Designing a minibinder for a Sphingomonas DUF892 family protein

The target is a DUF892 family protein from an unclassified Sphingomonas.

Target sequence: MTDDRDVPGDAHPTDKVVPFCRRRHAMGALDLAQLLAGHAELRMLCDRLERCADALPTMPSYAENRAIRTRLSQSIDRDAHGRDPLLDAMFGREPQQPLTTALLAHIRARHAVDAANAQDLIDALDPSPDEQDRFPPEMLGYMLRGVFDGCRRSMDFTELAILTLCDRRLNEQARGLLIASLERNVPA

Starting binder sequence: MTSKEKVKALLQYLKSKGDEEAVSIIMFLFDKGMTFDEIYDYINENGFEKVEAEYKAWLKERA

Predicted structure:
Amino acid sequence: MTDDRDVPGDAHPTDKVVPFCRRRHAMGALDLAQLLAGHAELRMLCDRLERCADALPTMPSYAENRAIRTRLSQSIDRDAHGRDPLLDAMFGREPQQPLTTALLAHIRARHAVDAANAQDLIDALDPSPDEQDRFPPEMLGYMLRGVFDGCRRSMDFTELAILTLCDRRLNEQARGLLIASLERNVPA
Amino acid sequence: MTSKEKVKALLQYLKSKGDEEAVSIIMFLFDKGMTFDEIYDYINENGFEKVEAEYKAWLKERA
Repeated sequence: MTDDRDVPGDAHPTDKVVPFCRRRHAMGALDLAQLLAGHAELRMLCDRLERCADALPTMPSYAENRAIRTRLSQSIDRDAHGRDPLLDAMFGREPQQPLTTALLAHIRARHAVDAANAQDLIDALDPSPDEQDRFPPEMLGYMLRGVFDGCRRSMDFTELAILTLCDRRLNEQARGLLIASLERNVPA
Repeated sequence: MTSKEKVKALLQYLKSKGDEEAVSIIMFLFDKGMTFDEIYDYINENGFEKVEAEYKAWLKERA
């Protein structure tokens, strides 16, 4: 009579994993959705800037000029209070990965350049009567393209970096959202 | 190539490298001042073997 009890009774000595159940550490679906919603808004603005640049030397209407300046201003304000904290949460293991720290510093440096270029564009579009200087259409076109190309590059870099570095922390739905976002912004 | 095919090919290439090198390659691609369109055209025209060779040259310049 054989009573064979080969039960694997060993507990693993280290069962601690990075807490996936915490939304901030586990790249919560809400944090990613918030980042991508912000990127979608910024990409819509970039498309608007591109149309404006393509229409030159026909200048934007007063209403379009005001809409562009307002949205650029909102974008500059939202980086410090929205996008950068979300990126910190998404890379959850930042203190334990020097590569993550370098990546985030690079992203922040790009955001600072984008914000500076966006502010310069706001100033160039300002219809203030106290400023007699008006940029020629060629200069305005250069400034418009600098902003939308810069912002698009920064967003694509960030999304690609998340897909690459955080892949193991992304479920299939999150990966699908990032891929779809990147696909919409790759030219045919 | 469709946009989906372009993104997928780049991700497969990057996943083949491990995390540190993949991020370094991404930094190379964007640090050279190429627009996003230029990056995909560059890859489509040259293939990943040339991308890797130019990346390694870029690393050497940073040393």

Every structure here is predicted, and every statement about binding is computed from those models rather than measured.

Step 1. What happens when the starting design receives L14I in helix 1 and G33D in the loop after helix 2? Prediction: Computed binding stays about the same. Like the leucine it replaces, Ile14 lies against the target's Leu160, and it also reaches Thr164. Where Gly33 made a backbone hydrogen bond to the target's Arg153, Asp33 forms salt bridges with that arginine and Arg110. However, the binder's Ser3 and Lys6 lose their hydrogen bonds to the backbone of the target's tail, so gains and losses may cancel. The starting design remains the running best.

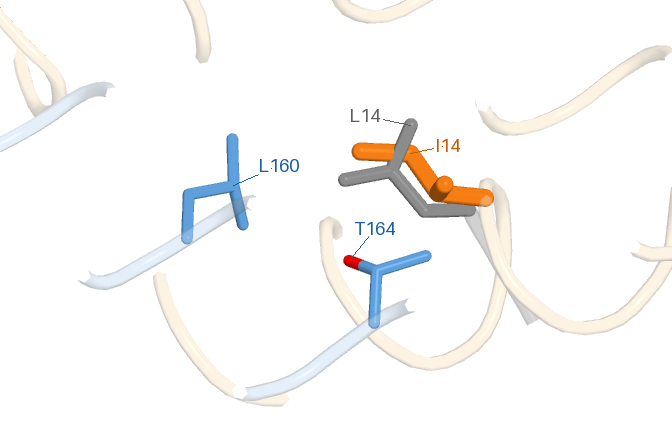
L14I beside the target's Leu160 and Thr164, with the old side chain in gray, the new one in orange and target residues in blue. Dashes in these pictures mark polar contacts in a single prediction; a bond that most other predictions lack is treated as absent in the text.

Step 2. How does the binder respond to phenylalanines in helices 1 and 2, through L10F and D19F? Prediction: The pair is expected to hurt. The binder's Leu10 rested on the target's Leu160, and its Asp19 on Leu165. The variant cannot be placed reliably, so its contacts are unknown. A bulky ring may fit poorly at either site, and neither mutation is kept.

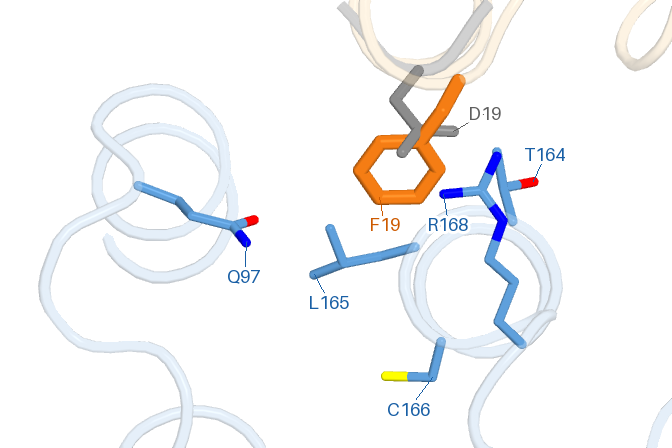
D19F near the target's Gln97, Thr164, Leu165, Cys166 and Arg168.

Step 3. What if two neighbors in helix 2 are shortened, with I26V and M27A? Prediction: Computed binding goes down. In the running best, Ile26 covers the target's Phe157, Leu160 and Thr164, while Met27 meets its His106 and Phe157. No dependable binding mode emerges for the variant. Trimming both side chains plausibly leaves this largely hydrophobic patch underfilled, and the pair is dropped.

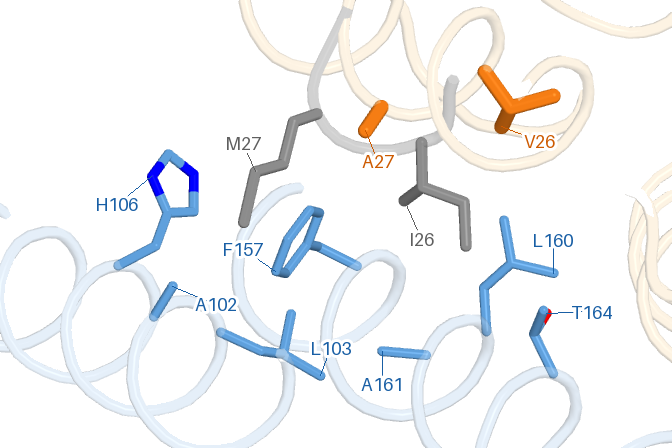
I26V and M27A, overlaid on the earlier design's pose, with the target's His106, Phe157, Leu160 and Thr164.

Step 4. Where do S3G in helix 1 and E20A in helix 2 take the design? Prediction: Predicted affinity is higher. Ser3 touched the target's Glu183 and Val186, with a hydrogen bond to the latter's backbone, whereas Gly3 only grazes them. Ala20 similarly retains little of Glu20's contact with the target's Leu99. Meanwhile, the binder's Lys4 gains a backbone hydrogen bond to Glu183, and its Val7 reaches the target's Ile179. Helix 1 may settle better, or removing a charge beside a leucine may help, but the two effects cannot be separated. Both mutations enter the running best.

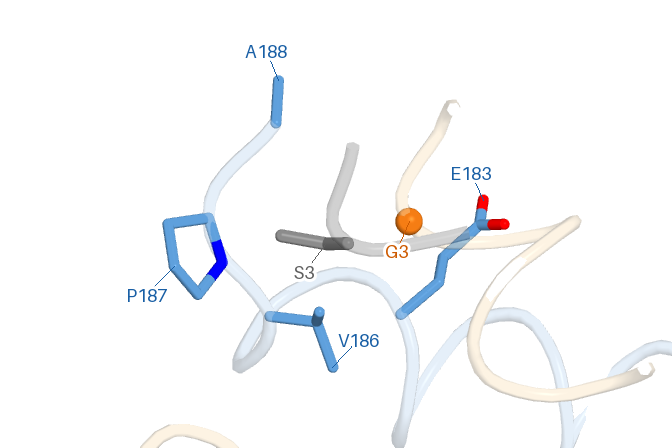
S3G next to the target's Glu183, Val186, Pro187 and Ala188.

Step 5. Does L11V, a smaller hydrophobic residue in helix 1, make a difference? Prediction: Computed binding goes up. Val11 keeps the leucine's contact with the target's Leu163, and the binder's Lys15, one turn along, now touches the target's Thr164. The shorter side chain may let the helix sit more snugly. L11V is carried forward.

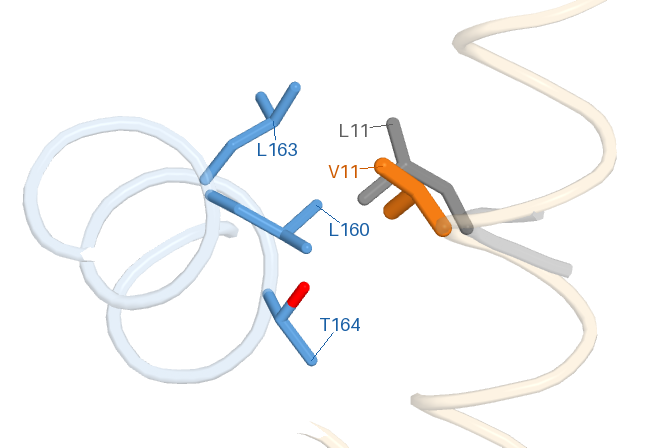
L11V among the target's Leu160, Leu163 and Thr164.

Step 6. What does an aromatic ring in helix 2, M27F, do? Prediction: This mutation is expected to help. Phe27 preserves the methionine's contacts with the target's His106 and Phe157 and extends to its Leu103. A broad, rigid ring probably fills this aromatic and aliphatic surface better than a thin, flexible chain. The running best now includes Phe27.

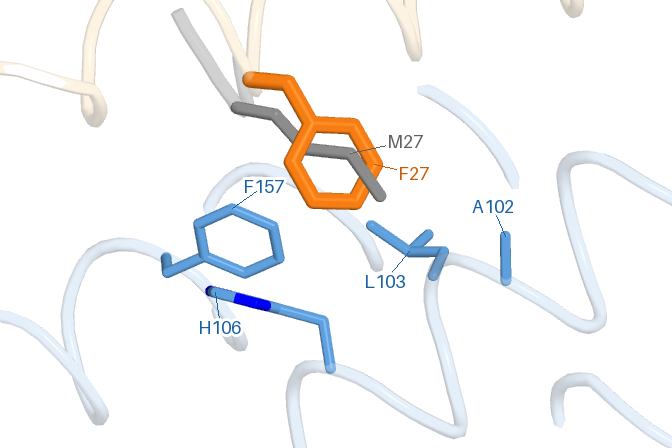
M27F with the target's Ala102, Leu103, His106 and Phe157.

Step 7. How does the polar mutation L14Q fare in helix 1? Prediction: Predicted affinity is far lower. In the running best, Leu14 sits against the target's Leu160 and Thr164, but with glutamine the model finds no trustworthy placement. An amide is costly to bury without hydrogen-bond partners. Since isoleucine was tolerated as part of step 1, the position seems to need hydrophobic character. Leu14 stays.

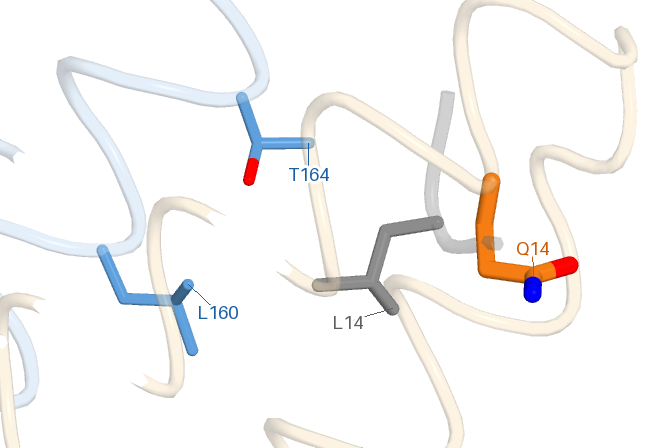
L14Q, superimposed on the earlier design's pose, by the target's Leu160 and Thr164.

Step 8. What follows from reversing a charge in helix 1 with K8E? Prediction: Computed binding goes up. Glu8 leans on the target's Ile179, as the lysine did, and adds a salt bridge to its Arg175. Offering that arginine an opposite charge is a likely reason for the gain. Elsewhere, the binder's Asp37 trades a backbone hydrogen bond with the target's Asn185 for a packing contact. K8E joins the running best.

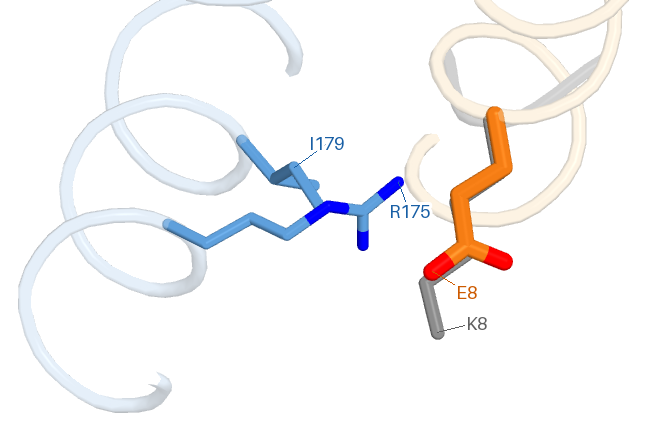
K8E alongside the target's Arg175 and Ile179.

Step 9. What is the effect of adding a hydroxyl in helix 3 with F36Y? Prediction: Predicted affinity is lower. Phe36 nestles among the target's Asp156, Leu160, Leu182 and Val186, and its backbone hydrogen-bonds to Asp156. Tyr36 picks up Asn185 but loses both Leu160 and the hydrogen bond, which suggests that the hydroxyl displaces the ring. The binder's Glu8 also loses its salt bridge, and its Asp19 comes near the target's like-charged Glu94. Phe36 is retained.

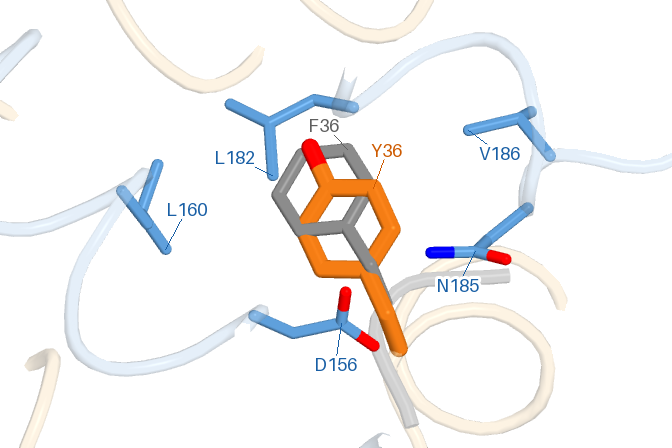
F36Y amid the target's Asp156, Leu160, Leu182, Asn185 and Val186.

Step 10. How does a branched side chain in helix 2, A20V, compare? Prediction: The change is expected to hurt. Alanine and valine both merely brush the target's Leu99, so the local contacts do not explain the result. The distant salt bridge from the binder's Glu8 to the target's Arg175 disappears, and valine's weaker preference for helices might contribute. The running best keeps Ala20.

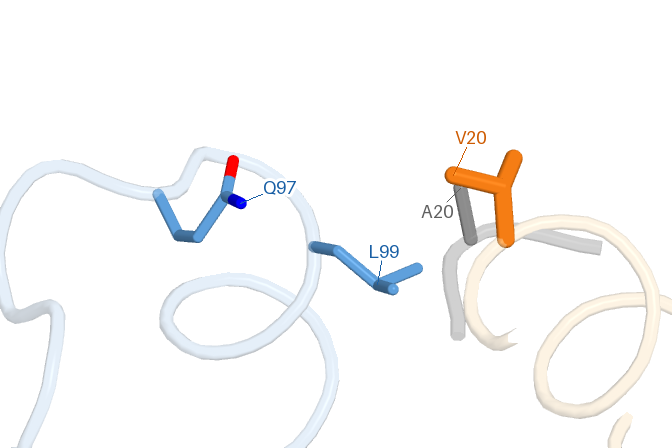
A20V near the target's Gln97 and Leu99.

Step 11. What comes of introducing a positive charge in helix 1 with L10K? Prediction: Computed binding goes down sharply. Leu10 contacts the target's Leu160, and the lysine variant has no well-defined docked position. A charge probably suits this hydrophobic spot poorly, and it may also disturb the packing of the binder's own helices. The mutation is discarded.

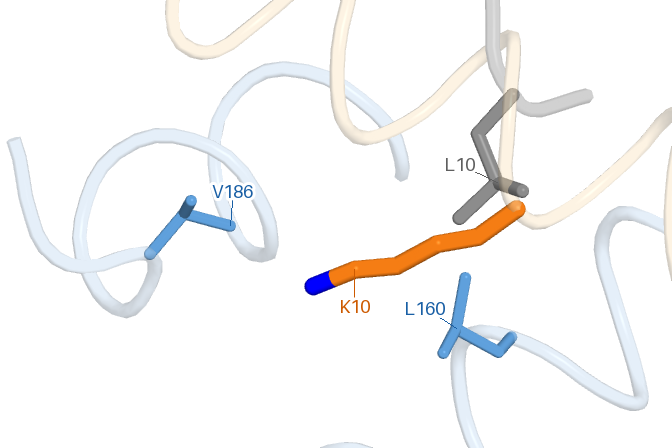
L10K with the target's Leu160 and Val186.

Step 12. What about G3H, near the start of helix 1? Prediction: Predicted affinity is much lower. Gly3 hardly reaches the target, whereas His3 touches its Val186 and hydrogen-bonds to the backbone of Pro187. Yet the binder's Lys6 loses its own bond to Pro187, Phe36 leaves Val186, and Asp37 leaves the target's Asn185. The binder's Lys15 also approaches the target's like-charged Arg175. The ring appears to gain its contacts by disrupting others along the target's tail, so Gly3 remains.

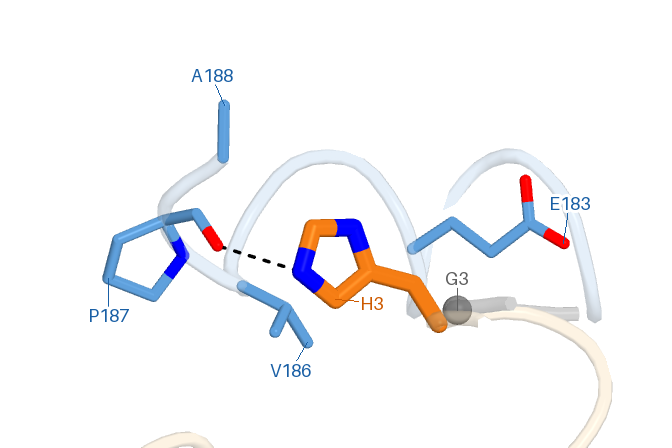
G3H beside the target's Glu183, Val186, Pro187 and Ala188.

Step 13. What results when G3S in helix 1 is combined with F27A in helix 2? Prediction: The combination is expected to hurt a great deal. Ser3 makes closer contact than glycine with the target's Glu183 and Val186, and bonds to the backbone of Val186 and Ala188. Ala27, however, abandons the target's Leu103 and Phe157 and only skims His106. The binder's Val7 also loses the target's Ile179. Given step 6, the missing ring is the likelier cause, although this pair does not isolate it. The running best is unchanged.

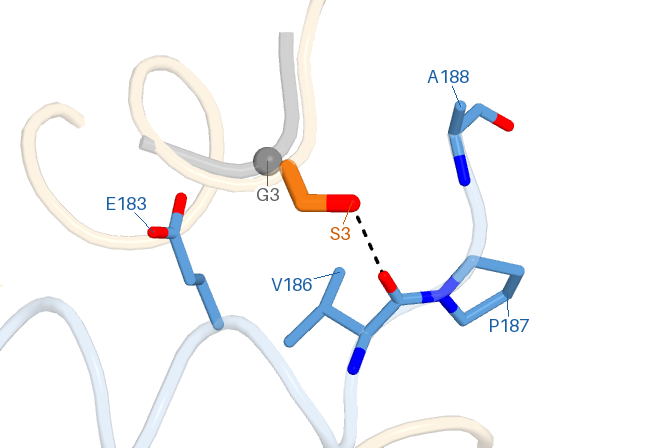
G3S with the target's Glu183, Val186, Pro187 and Ala188.

Step 14. How does the design take F27M together with M34I, in the loop after helix 2? Prediction: Computed binding goes down steeply. Met27 holds on to the target's His106 but lets go of Leu103 and Phe157. Binder position 34 stays marginal, shifting from the target's Arg153 toward Phe157. Helix 2 gains some contacts, but the binder's Val7 and Asp19 lose the target's Ile179 and Leu165, respectively, and the Glu8 salt bridge breaks. Undoing step 6 probably accounts for part of the drop, while the share of M34I is unknown. Neither is adopted.

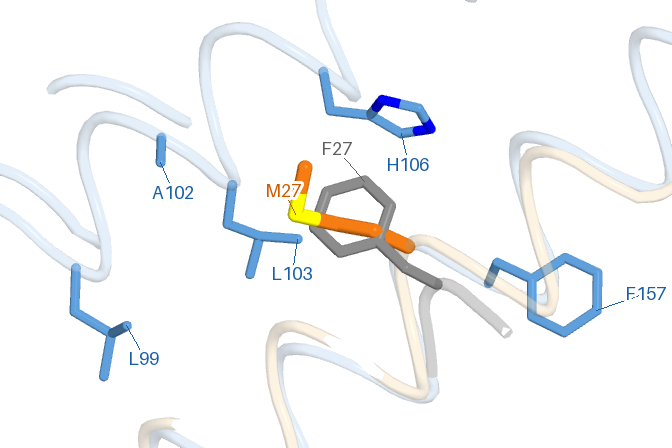
F27M among the target's Leu99, Ala102, Leu103, His106 and Phe157.

Step 15. Do S24A in helix 2 and G33S in the following loop matter? Prediction: Predicted affinity is lower. Binder position 24 has no consistent contact with the target in either form, and position 33 only grazes the target's Arg153 before and after. The contacts offer no explanation, and both mutations are set aside.

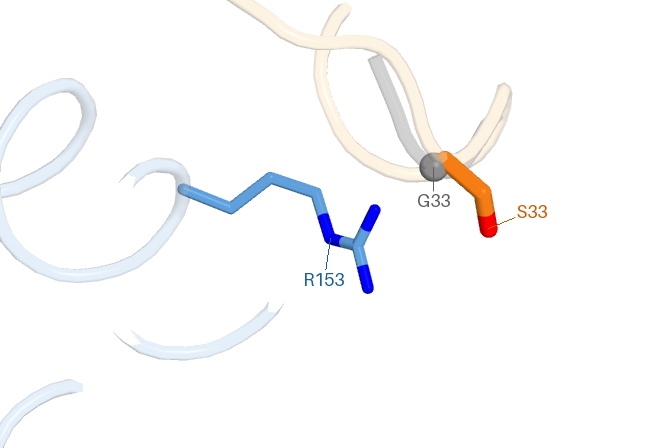
G33S next to the target's Arg153.

Step 16. What do the adjacent helix 2 mutations A22P and V23I bring? Prediction: Together they are expected to hurt badly. The binder's Ala22 lies at the fringe of the target's Thr164 and Leu165, and its Val23 rests on Leu165. The variant's position on the target is too uncertain to describe. Proline lacks the backbone NH that a helix relies on and may distort this one, though crowding by isoleucine is also possible. The pair is rejected.

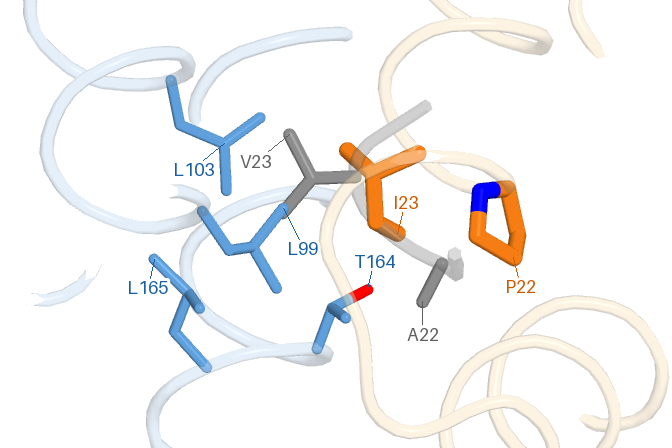
A22P and V23I near the target's Leu99, Leu103, Thr164 and Leu165.

Step 17. What happens when G3S is paired with V7I, one turn along helix 1? Prediction: Computed binding goes up. Ser3 touches and hydrogen-bonds to the target's Glu183, which glycine scarcely reached. Ile7 keeps Glu183 but gives up the valine's contacts with Ile179 and Leu182. The binder's Lys6 loses its bond to the target's Pro187, and its Leu10 parts from Leu160. Like charges also draw together, with the binder's Lys15 near Arg175 and its Asp37 near Asp156. The new hydrogen bond may help, but these mixed changes do not clearly explain the gain, and neither mutation can be credited alone. Both are kept.

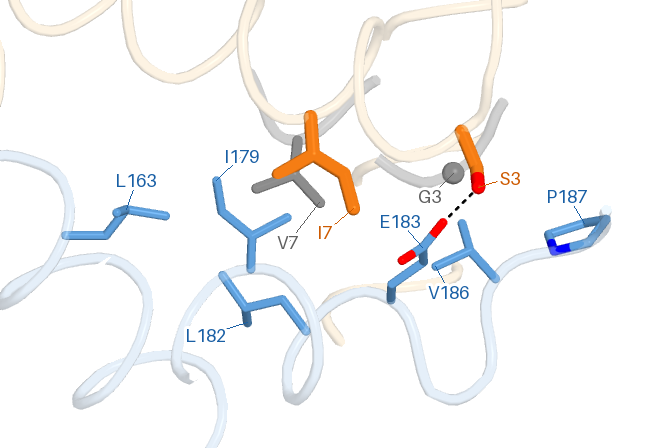
G3S and V7I with the target's Ile179, Leu182, Glu183 and Val186.

The design from step 17 is the best overall, with a confidently modelled interface and far higher predicted affinity than the start. It carries V7I, K8E, L11V, E20A and M27F, with position 3 back to serine.

Final binder sequence: MTSKEKIEALVQYLKSKGDAEAVSIIFFLFDKGMTFDEIYDYINENGFEKVEAEYKAWLKERA

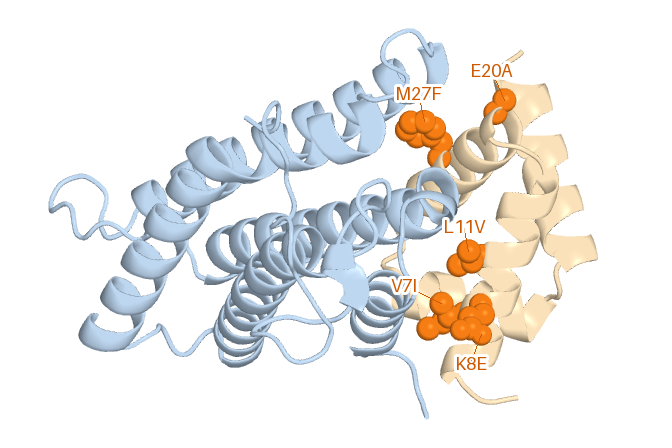
The whole final complex, with the target in pale blue, the binder in pale orange and side chains that differ from the start as orange spheres.

For this target, the predictions favor a hydrophobic face over its Phe157, Leu160, Leu163, Thr164 and Leu165. The binder supplies this with a compact Val11 and aliphatic residues at positions 14, 23 and 26. Its Phe27 covers the target's His106 and Phe157, with Phe30 alongside, and its Phe36 sits against Asp156, Leu160 and Leu182.

At the edges, the models favor a small residue at binder position 3, with Ser3 and Ile7 together meeting the target's Glu183, and alanine over valine at position 20. The binder's Lys15 pairs with the target's Asp167 in both the first and final designs. Glutamate is preferred to lysine at binder position 8, near the target's Arg175, although that salt bridge comes and goes and is absent from the final model.

The predictions argue against a charge at binder position 10, a polar amide at 14, a bulky ring at 3 and a hydroxyl on the ring at 36. On the evidence of paired mutations, they also discourage shrinking positions 26 and 27 or placing proline at 22.